# Reshaping a nanobody against a Desulfosediminicola Hpt domain

The target is an Hpt domain-containing protein from Desulfosediminicola, possibly just one domain of it.

Target sequence: MSTVTVFVDIDLKELIPLFLNGRREDIAALKKALSEENYEELKNLGHSLKGVGGGYGFHFISDIGDKIEKSAKNTDAAHIQSLIDEIETSLDNLEIIYED

Starting nanobody, numbered sequentially along the chain: EVQLQASGGGFVQPGGSLRLSCAASGSAFGRGVAGWFRQAPGKEREFVSAINTGLSGLSYYADSVKGRFTISRDNSKNTVYLQMNSLRAEDTATYYCAPDVAKGLLKGYDYWGQGTQVTVSS

Structure prediction before any mutation:
Amino acid sequence: MSTVTVFVDIDLKELIPLFLNGRREDIAALKKALSEENYEELKNLGHSLKGVGGGYGFHFISDIGDKIEKSAKNTDAAHIQSLIDEIETSLDNLEIIYED
Amino acid sequence: EVQLQASGGGFVQPGGSLRLSCAASGSAFGRGVAGWFRQAPGKEREFVSAINTGLSGLSYYADSVKGRFTISRDNSKNTVYLQMNSLRAEDTATYYCAPDVAKGLLKGYDYWGQGTQVTVSS
């Protein structure tokens, strides 16, 4: 399995559990929106994910958020499903390295 | 433009309680981690508490306030609260809400709005 390595400012260490829990809730919201064929909500969630990842060093989250937003505009349900799976798998195989 | 204003401060005796609130226009809290900082006169601004902006409400507290302060969020009102119990003189400070606590912790960020004064004295 591929490990996703993220470099995080050590000053943010205590926030990481809260940040990651928020991403799990985002995954649940994405799954719900997709099951409801709510592409407007998928677009909004993708946009929000695109904006939240960079500040913590989680650039892969921002990248996938951008792809979800774009795929929602094209109503590409299969691609959105694969992107949701990618975030979830990446979070399950995460390695965090804290830097000063 | 997003505006955040902390409110609910005041004067209270040691052992007393106060509830602070921070309401935002629009979606200011987003998907990040929101929370509270405080600054006493002559001291550096310090972290107080943070809360996940999602439904779980997972929270984190500075050691100095654990067991006495409770952070919470009402998503329907876009409002974050800080319930402060068993207040002590050392809790006297101006309290600031932060829609993105990470920005308040990172070096080189000096973004602060107005706060609400909490004064604990006998």

All structures and binding outcomes here are predictions from a model, not laboratory measurements.

## The three CDR loops

The first design combines N52Q in the binder's CDR2 with D100W in CDR3, and it ranks level with the starting nanobody, our initial parent. Glutamine keeps asparagine's hydrogen bonds to target N21 and the L18 backbone, and also leans on L18. Tryptophan rests against target Y56 and adds a backbone hydrogen bond, where aspartate only grazed it. However, the binder shifts, gaining contact with target E14 and L15 while losing hydrogen bonds to N21 and E25. These changes may cancel out, and the parent stays.

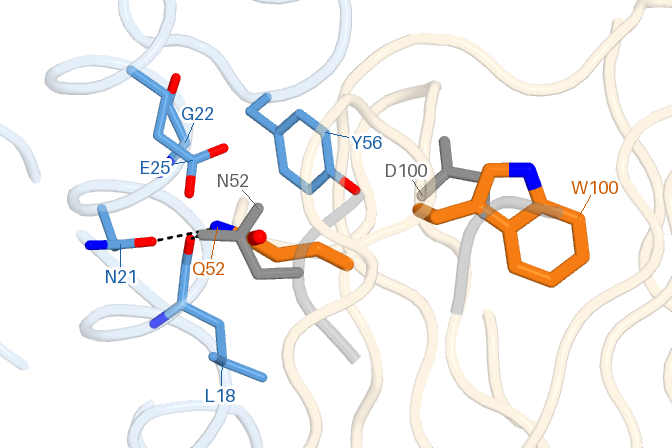
N52Q and D100W near target L18, N21, E25 and Y56, with old side chains in gray, new ones in orange and target residues in blue. Throughout, dashed lines are the polar contacts of just the one model drawn; a bond that most other predictions lack is treated as absent in the text.

With I51S in CDR2 and L106F in CDR3, the design scores far below the parent. The original isoleucine hardly reaches target L18, while the leucine sits against target D9 and L12. The variant has no reliable placement on the target, so lost support within CDR2 and crowding by the new ring are only guesses.

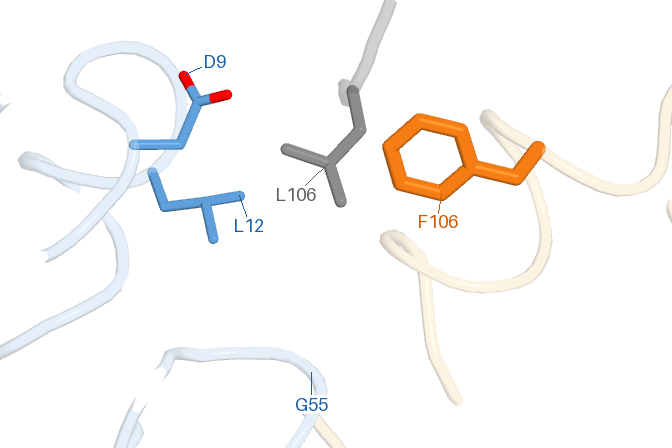
L106F beside target D9, L12 and G55, with the variant overlaid on the parent's pose.

Next come V33A in CDR1 and A102P in CDR3, which together rank much worse. In the parent, V33 touches target L18, and A102 meets target L12 and Y56. Alanine offers less hydrophobic surface than valine, and proline restricts the backbone. Either could disturb the fit, but no dependable complex emerges to show which.

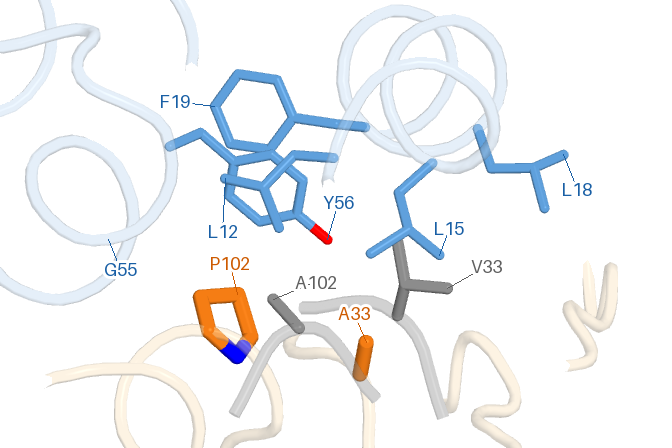
V33A and A102P near target L12, L15, L18, F19 and Y56.

Two CDR2 substitutions, T53A and L55V, give a design that outperforms the parent in silico. The contacts do not explain why. Position 53 makes no consistent contact before or after, and valine keeps leucine's backbone hydrogen bond to target E25. Binder N52 even loses its bond to the target L18 backbone. The smaller side chains may suit the loop's shape, and both carry forward in the new parent.

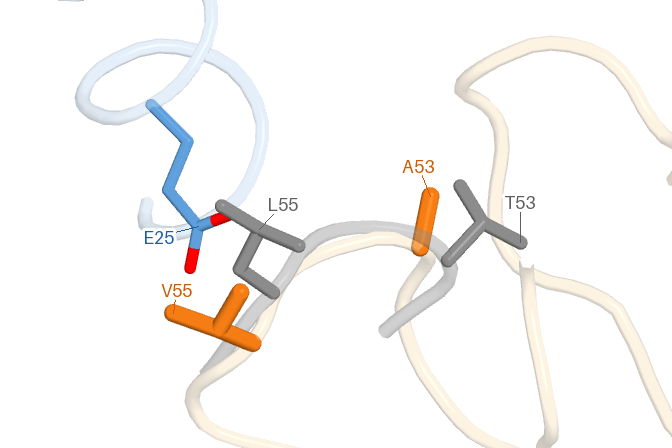
T53A and L55V beside target E25.

## Contacts along the target's helices

Pairing S59N in CDR2 with L106G in CDR3 leaves the score about the same. Position 59 only brushes target L18 with either side chain. Glycine gives up leucine's contacts with target D9 and L12, and binder L105 slips off target L15. Meanwhile, binder V33 reaches target F19 and binder A102 reaches target G55, which may compensate. The parent is kept.

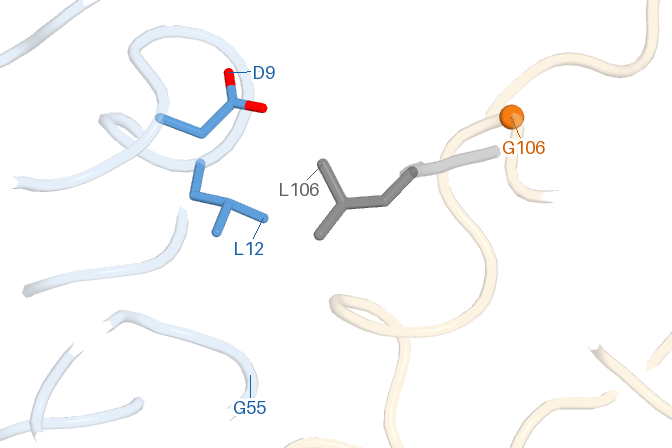
L106G beside target D9, L12 and G55.

R31M in CDR1 and G104P in CDR3 are together expected to hurt binding. The parent's arginine forms a salt bridge with target D26 and lies against L45 and S48. Methionine retains the S48 contact and a backbone hydrogen bond to target R23, but loses L45 and has no charge to pair with D26. Position 104 stays off the target, although binder D100 gains a hydrogen bond to target Y56. The missing salt bridge is a plausible cause, as is a stiffer CDR3.

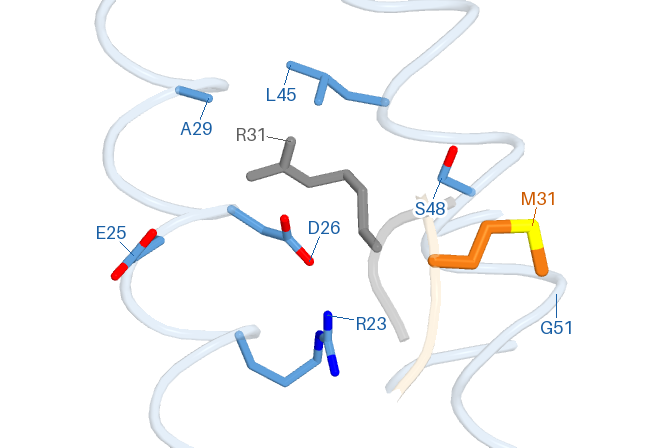
R31M among target R23, D26, L45 and S48.

When N52L in CDR2 joins D100N in CDR3, the modelled interface deteriorates sharply. Binder N52 rests on target L18 and hydrogen bonds to N21, while D100 just skims target Y56. Leucine cannot make the side-chain hydrogen bonds that asparagine and glutamine can, which may matter here. Still, the variant's position is too uncertain to tell that apart from the lost charge at 100.

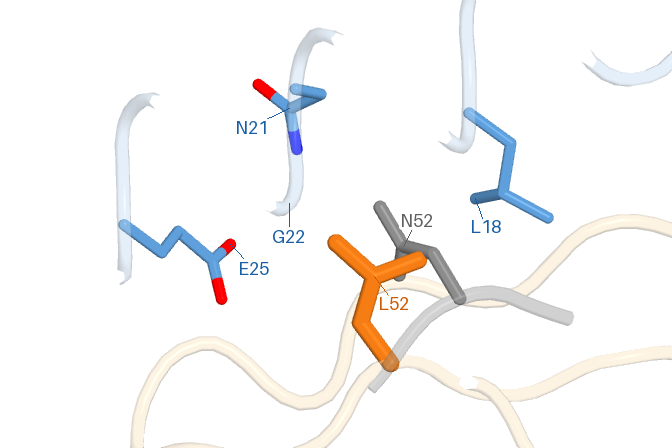
N52L near target L18, N21 and E25.

The CDR3 pair A102L and G104A scores above the parent. Alanine at 102 reached target L12 and Y56, and leucine extends that reach to L15 and F19. A branched, nonpolar side chain suits this cluster of leucines and aromatic rings. Nearby, binder V33 gains target F19, and framework residues F47 and Y60 gain target L15, though binder L58 leaves target L18.

Position 104 still makes no lasting contact. Fuller packing at 102 is the likelier explanation, but alanine could also steady the loop. This design, which also carries T53A and L55V, becomes the parent.

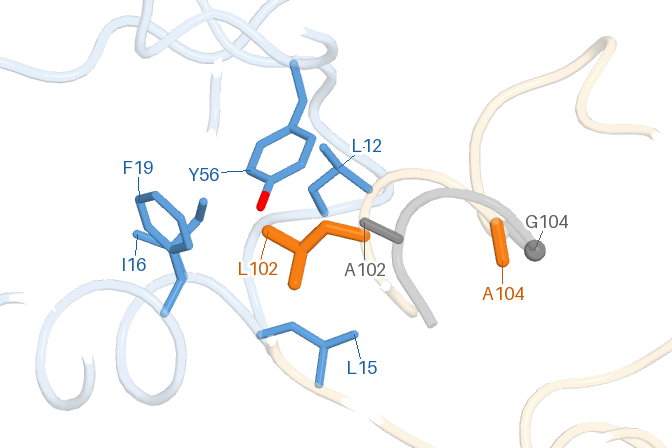
A102L and G104A near target L12, L15, F19 and Y56.

## The flanks of the hydrophobic patch

A design with G54M in CDR2 and L106F in CDR3 underperforms by a wide margin in silico. Methionine settles against target G22 and E25, where glycine scarcely met E25, and binder N52 recovers its hydrogen bond to the target L18 backbone. Phenylalanine keeps leucine's contacts with target L12 and Y56 but loses D9. These changes hardly account for so large a drop. CDR2 may need glycine's flexibility, or the ring at 106 may fit poorly.

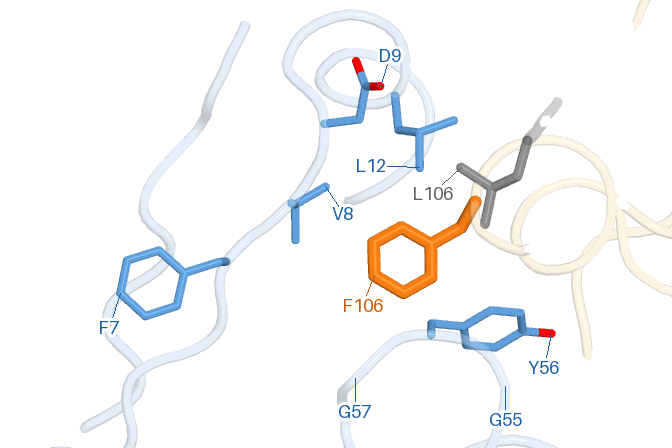
L106F near target D9, L12, G55 and Y56.

Combining R31Y in CDR1 with L58A in CDR2 ranks worse than the parent. Tyrosine lies against target S48 and V52, but forfeits arginine's salt bridge to D26 and its backbone hydrogen bond to R23. Alanine is too short to keep leucine's hold on target N21. Binder S56 also loses its hydrogen bond to N21, and binder Y60 leaves target L18. With both sites losing contacts, neither can be singled out.

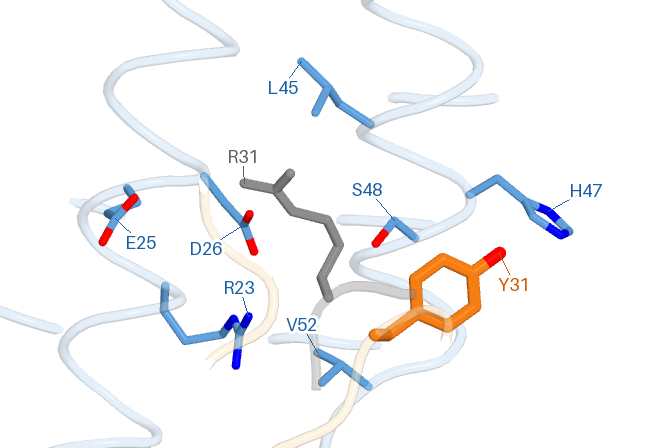
R31Y among target R23, D26, S48 and V52.

R31Y appears again, now with L106Y in CDR3, and the pair scores well below the parent. The first substitution removes the charge facing target D26. The second puts a rigid ring with a polar tip where leucine touched target D9, L12 and Y56. The model finds no convincing arrangement, so the new contacts are unknown.

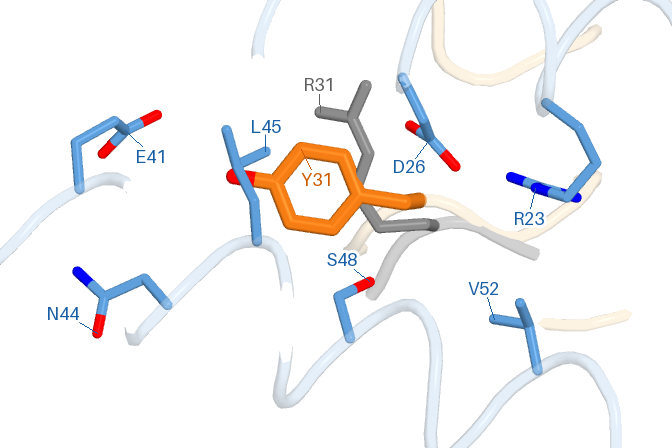
R31Y near target R23, D26, L45 and S48.

Two leucines become valines in L58V and L102V, and the modelled interface deteriorates badly. In the parent, L58 in CDR2 lies on target N21, and L102 in CDR3 spans target L12, L15, F19 and Y56. Valine is shorter and branches next to the backbone. Since an earlier parent docked with alanine at 102, shape or the change at 58 may matter more than length at 102. No trustworthy complex is available to check.

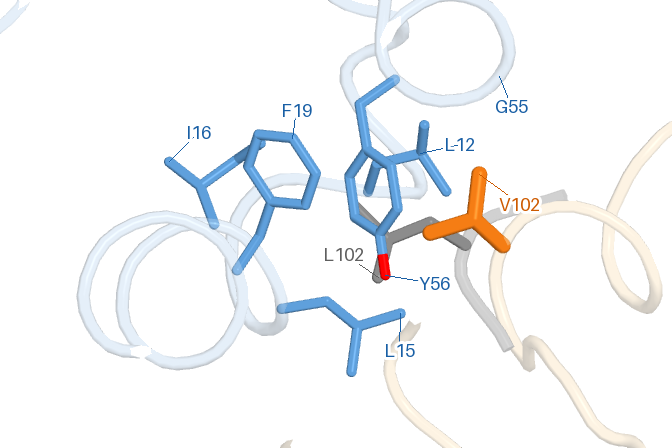
L102V near target L12, L15, F19 and Y56.

## Charge and size in the contact loops

Within CDR1, R31F with V33R is expected to hurt binding severely. The pair removes the arginine that meets target D26 and installs one where valine touched target L18 and F19. A charge and a hydrophobic group thus each seem to face the less suitable surface, though the variant never settles into a credible pose.

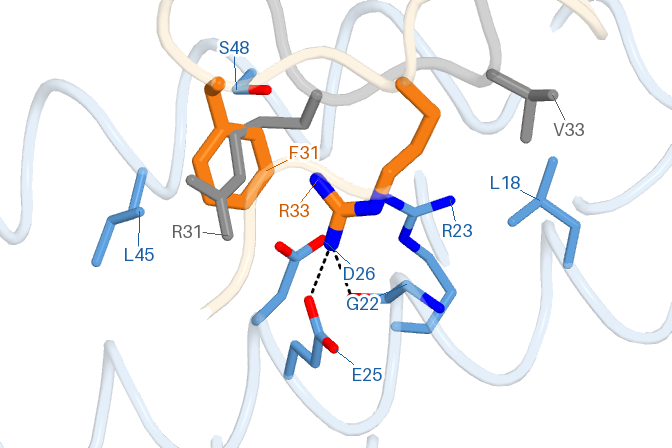
R31F and V33R near target L18, R23, D26 and S48.

Putting R31Y in CDR1 alongside L102R in CDR3 also ranks far worse. Again, target D26 loses its charged partner. Arginine at 102 would bring a charge among target L12, L15, F19 and Y56, where leucine fitted and burying a charge is probably costly. The binder's placement is unresolved, so this remains an inference.

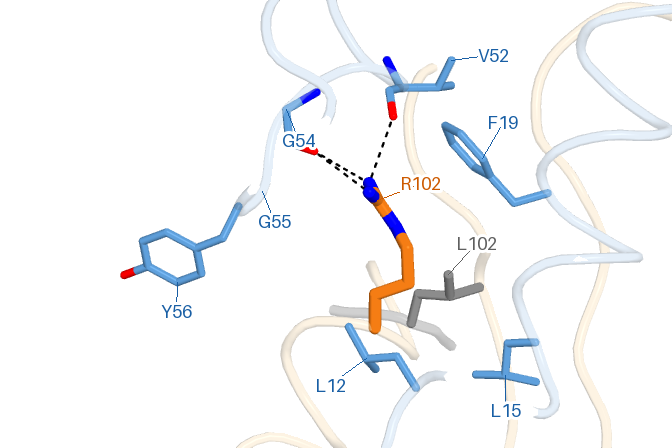
L102R near target L12, L15, F19 and Y56.

The CDR2 substitutions I51W and L58Q underperform heavily in silico. Isoleucine only grazed target L18, so a bulky tryptophan may disrupt the nanobody's own packing. Glutamine could in principle hydrogen bond to target N21, where leucine rested, but there is no well-defined complex to support that idea.

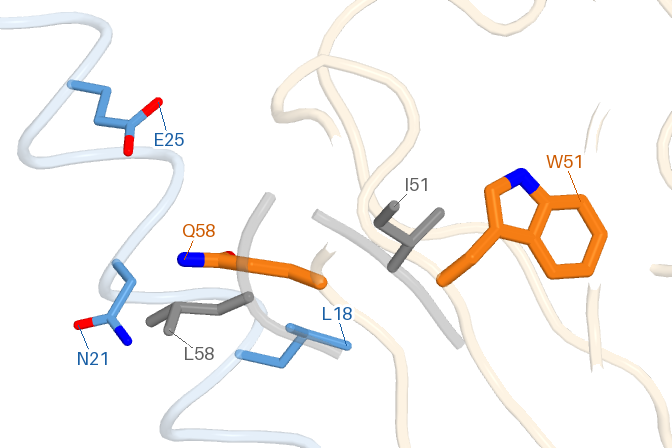
I51W and L58Q near target L18, N21 and E25.

With R31M in CDR1 and L106A in CDR3, the score falls far below the parent's. Methionine lies along target D26, L45 and S48 and keeps the backbone hydrogen bond to R23, but the salt bridge is gone. Alanine loses target D9 and only skims L12, G55 and Y56. Glycine at 106 was tolerated alongside S59N in an earlier parent, so a small residue there is an incomplete explanation. Losing the packing and the charge together may be what counts.

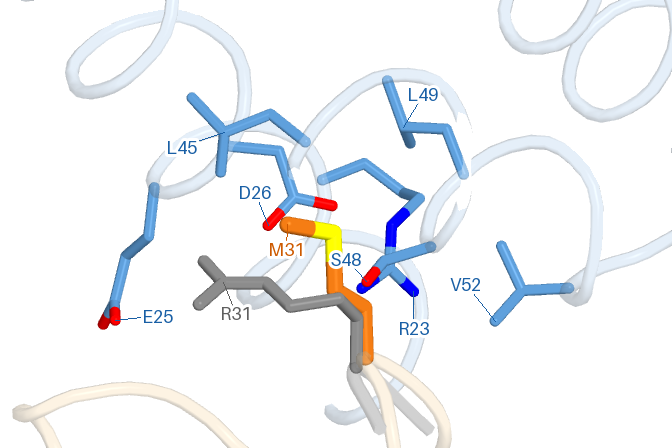
R31M among target R23, D26, L45 and S48.

V55H in CDR2 plus L105A in CDR3 ranks worse than the parent. Histidine preserves the backbone hydrogen bond to target E25, as expected for a bond that needs no particular side chain. Alanine loses leucine's contact with target L15 and hardly reaches L12, and binder Y60 also comes away from L15. Thinner hydrophobic packing is the apparent cost, though histidine may contribute.

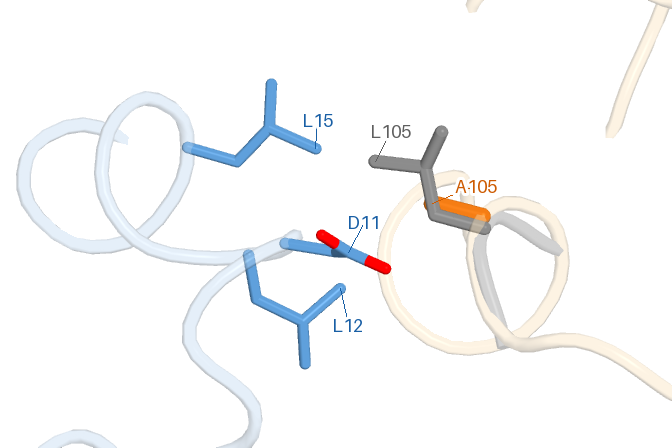
L105A beside target D11, L12 and L15.

## What the target wants from a binder

The best design carries T53A, L55V, A102L and G104A. It ranks far better than the starting nanobody, although confidence in its predicted interface is only moderate.

Final sequence: EVQLQASGGGFVQPGGSLRLSCAASGSAFGRGVAGWFRQAPGKEREFVSAINAGVSGLSYYADSVKGRFTISRDNSKNTVYLQMNSLRAEDTATYYCAPDVLKALLKGYDYWGQGTQVTVSS

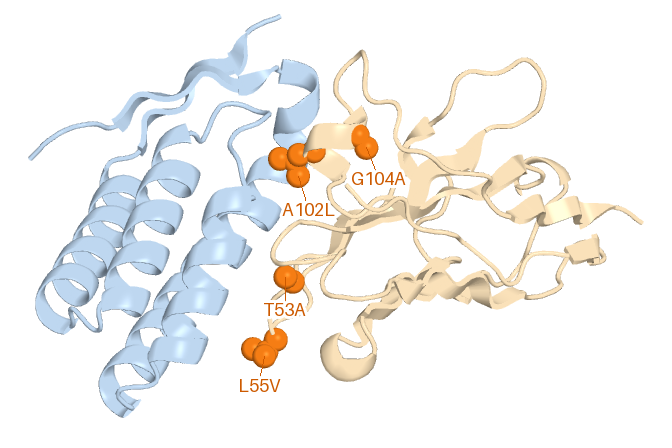
The final complex, with the target in pale blue, the binder in pale orange and the side chains that differ from the start as orange spheres.

The predictions favor nonpolar side chains over the patch formed by target L12, L15, L18, F19 and Y56. Leucine at binder position 102 bridges much of it, supported by V33, V101, L105, L106 and the framework's F47 and Y60. Binder D100 and K103 also meet target Y56, the former through a hydrogen bond.

Beside that patch, the predictions favor polar partners. Arginine at binder position 31 pairs with target D26, and every design replacing it ranks worse. Binder N52 and S56 hydrogen bond to target N21, with L58 resting against it, while S56 and the backbone of V55 engage target E25. Alanine at 53 and 104 accompanies the gains without steadily touching the target.

Substitutions were always tested in pairs, so the cautions for individual positions are tentative. The predictions argue against removing the charge at binder position 31 or the hydrogen-bonding side chain at 52, placing arginine at 33 or 102, putting an aromatic ring at 106, and shortening the leucines at 58 and 105.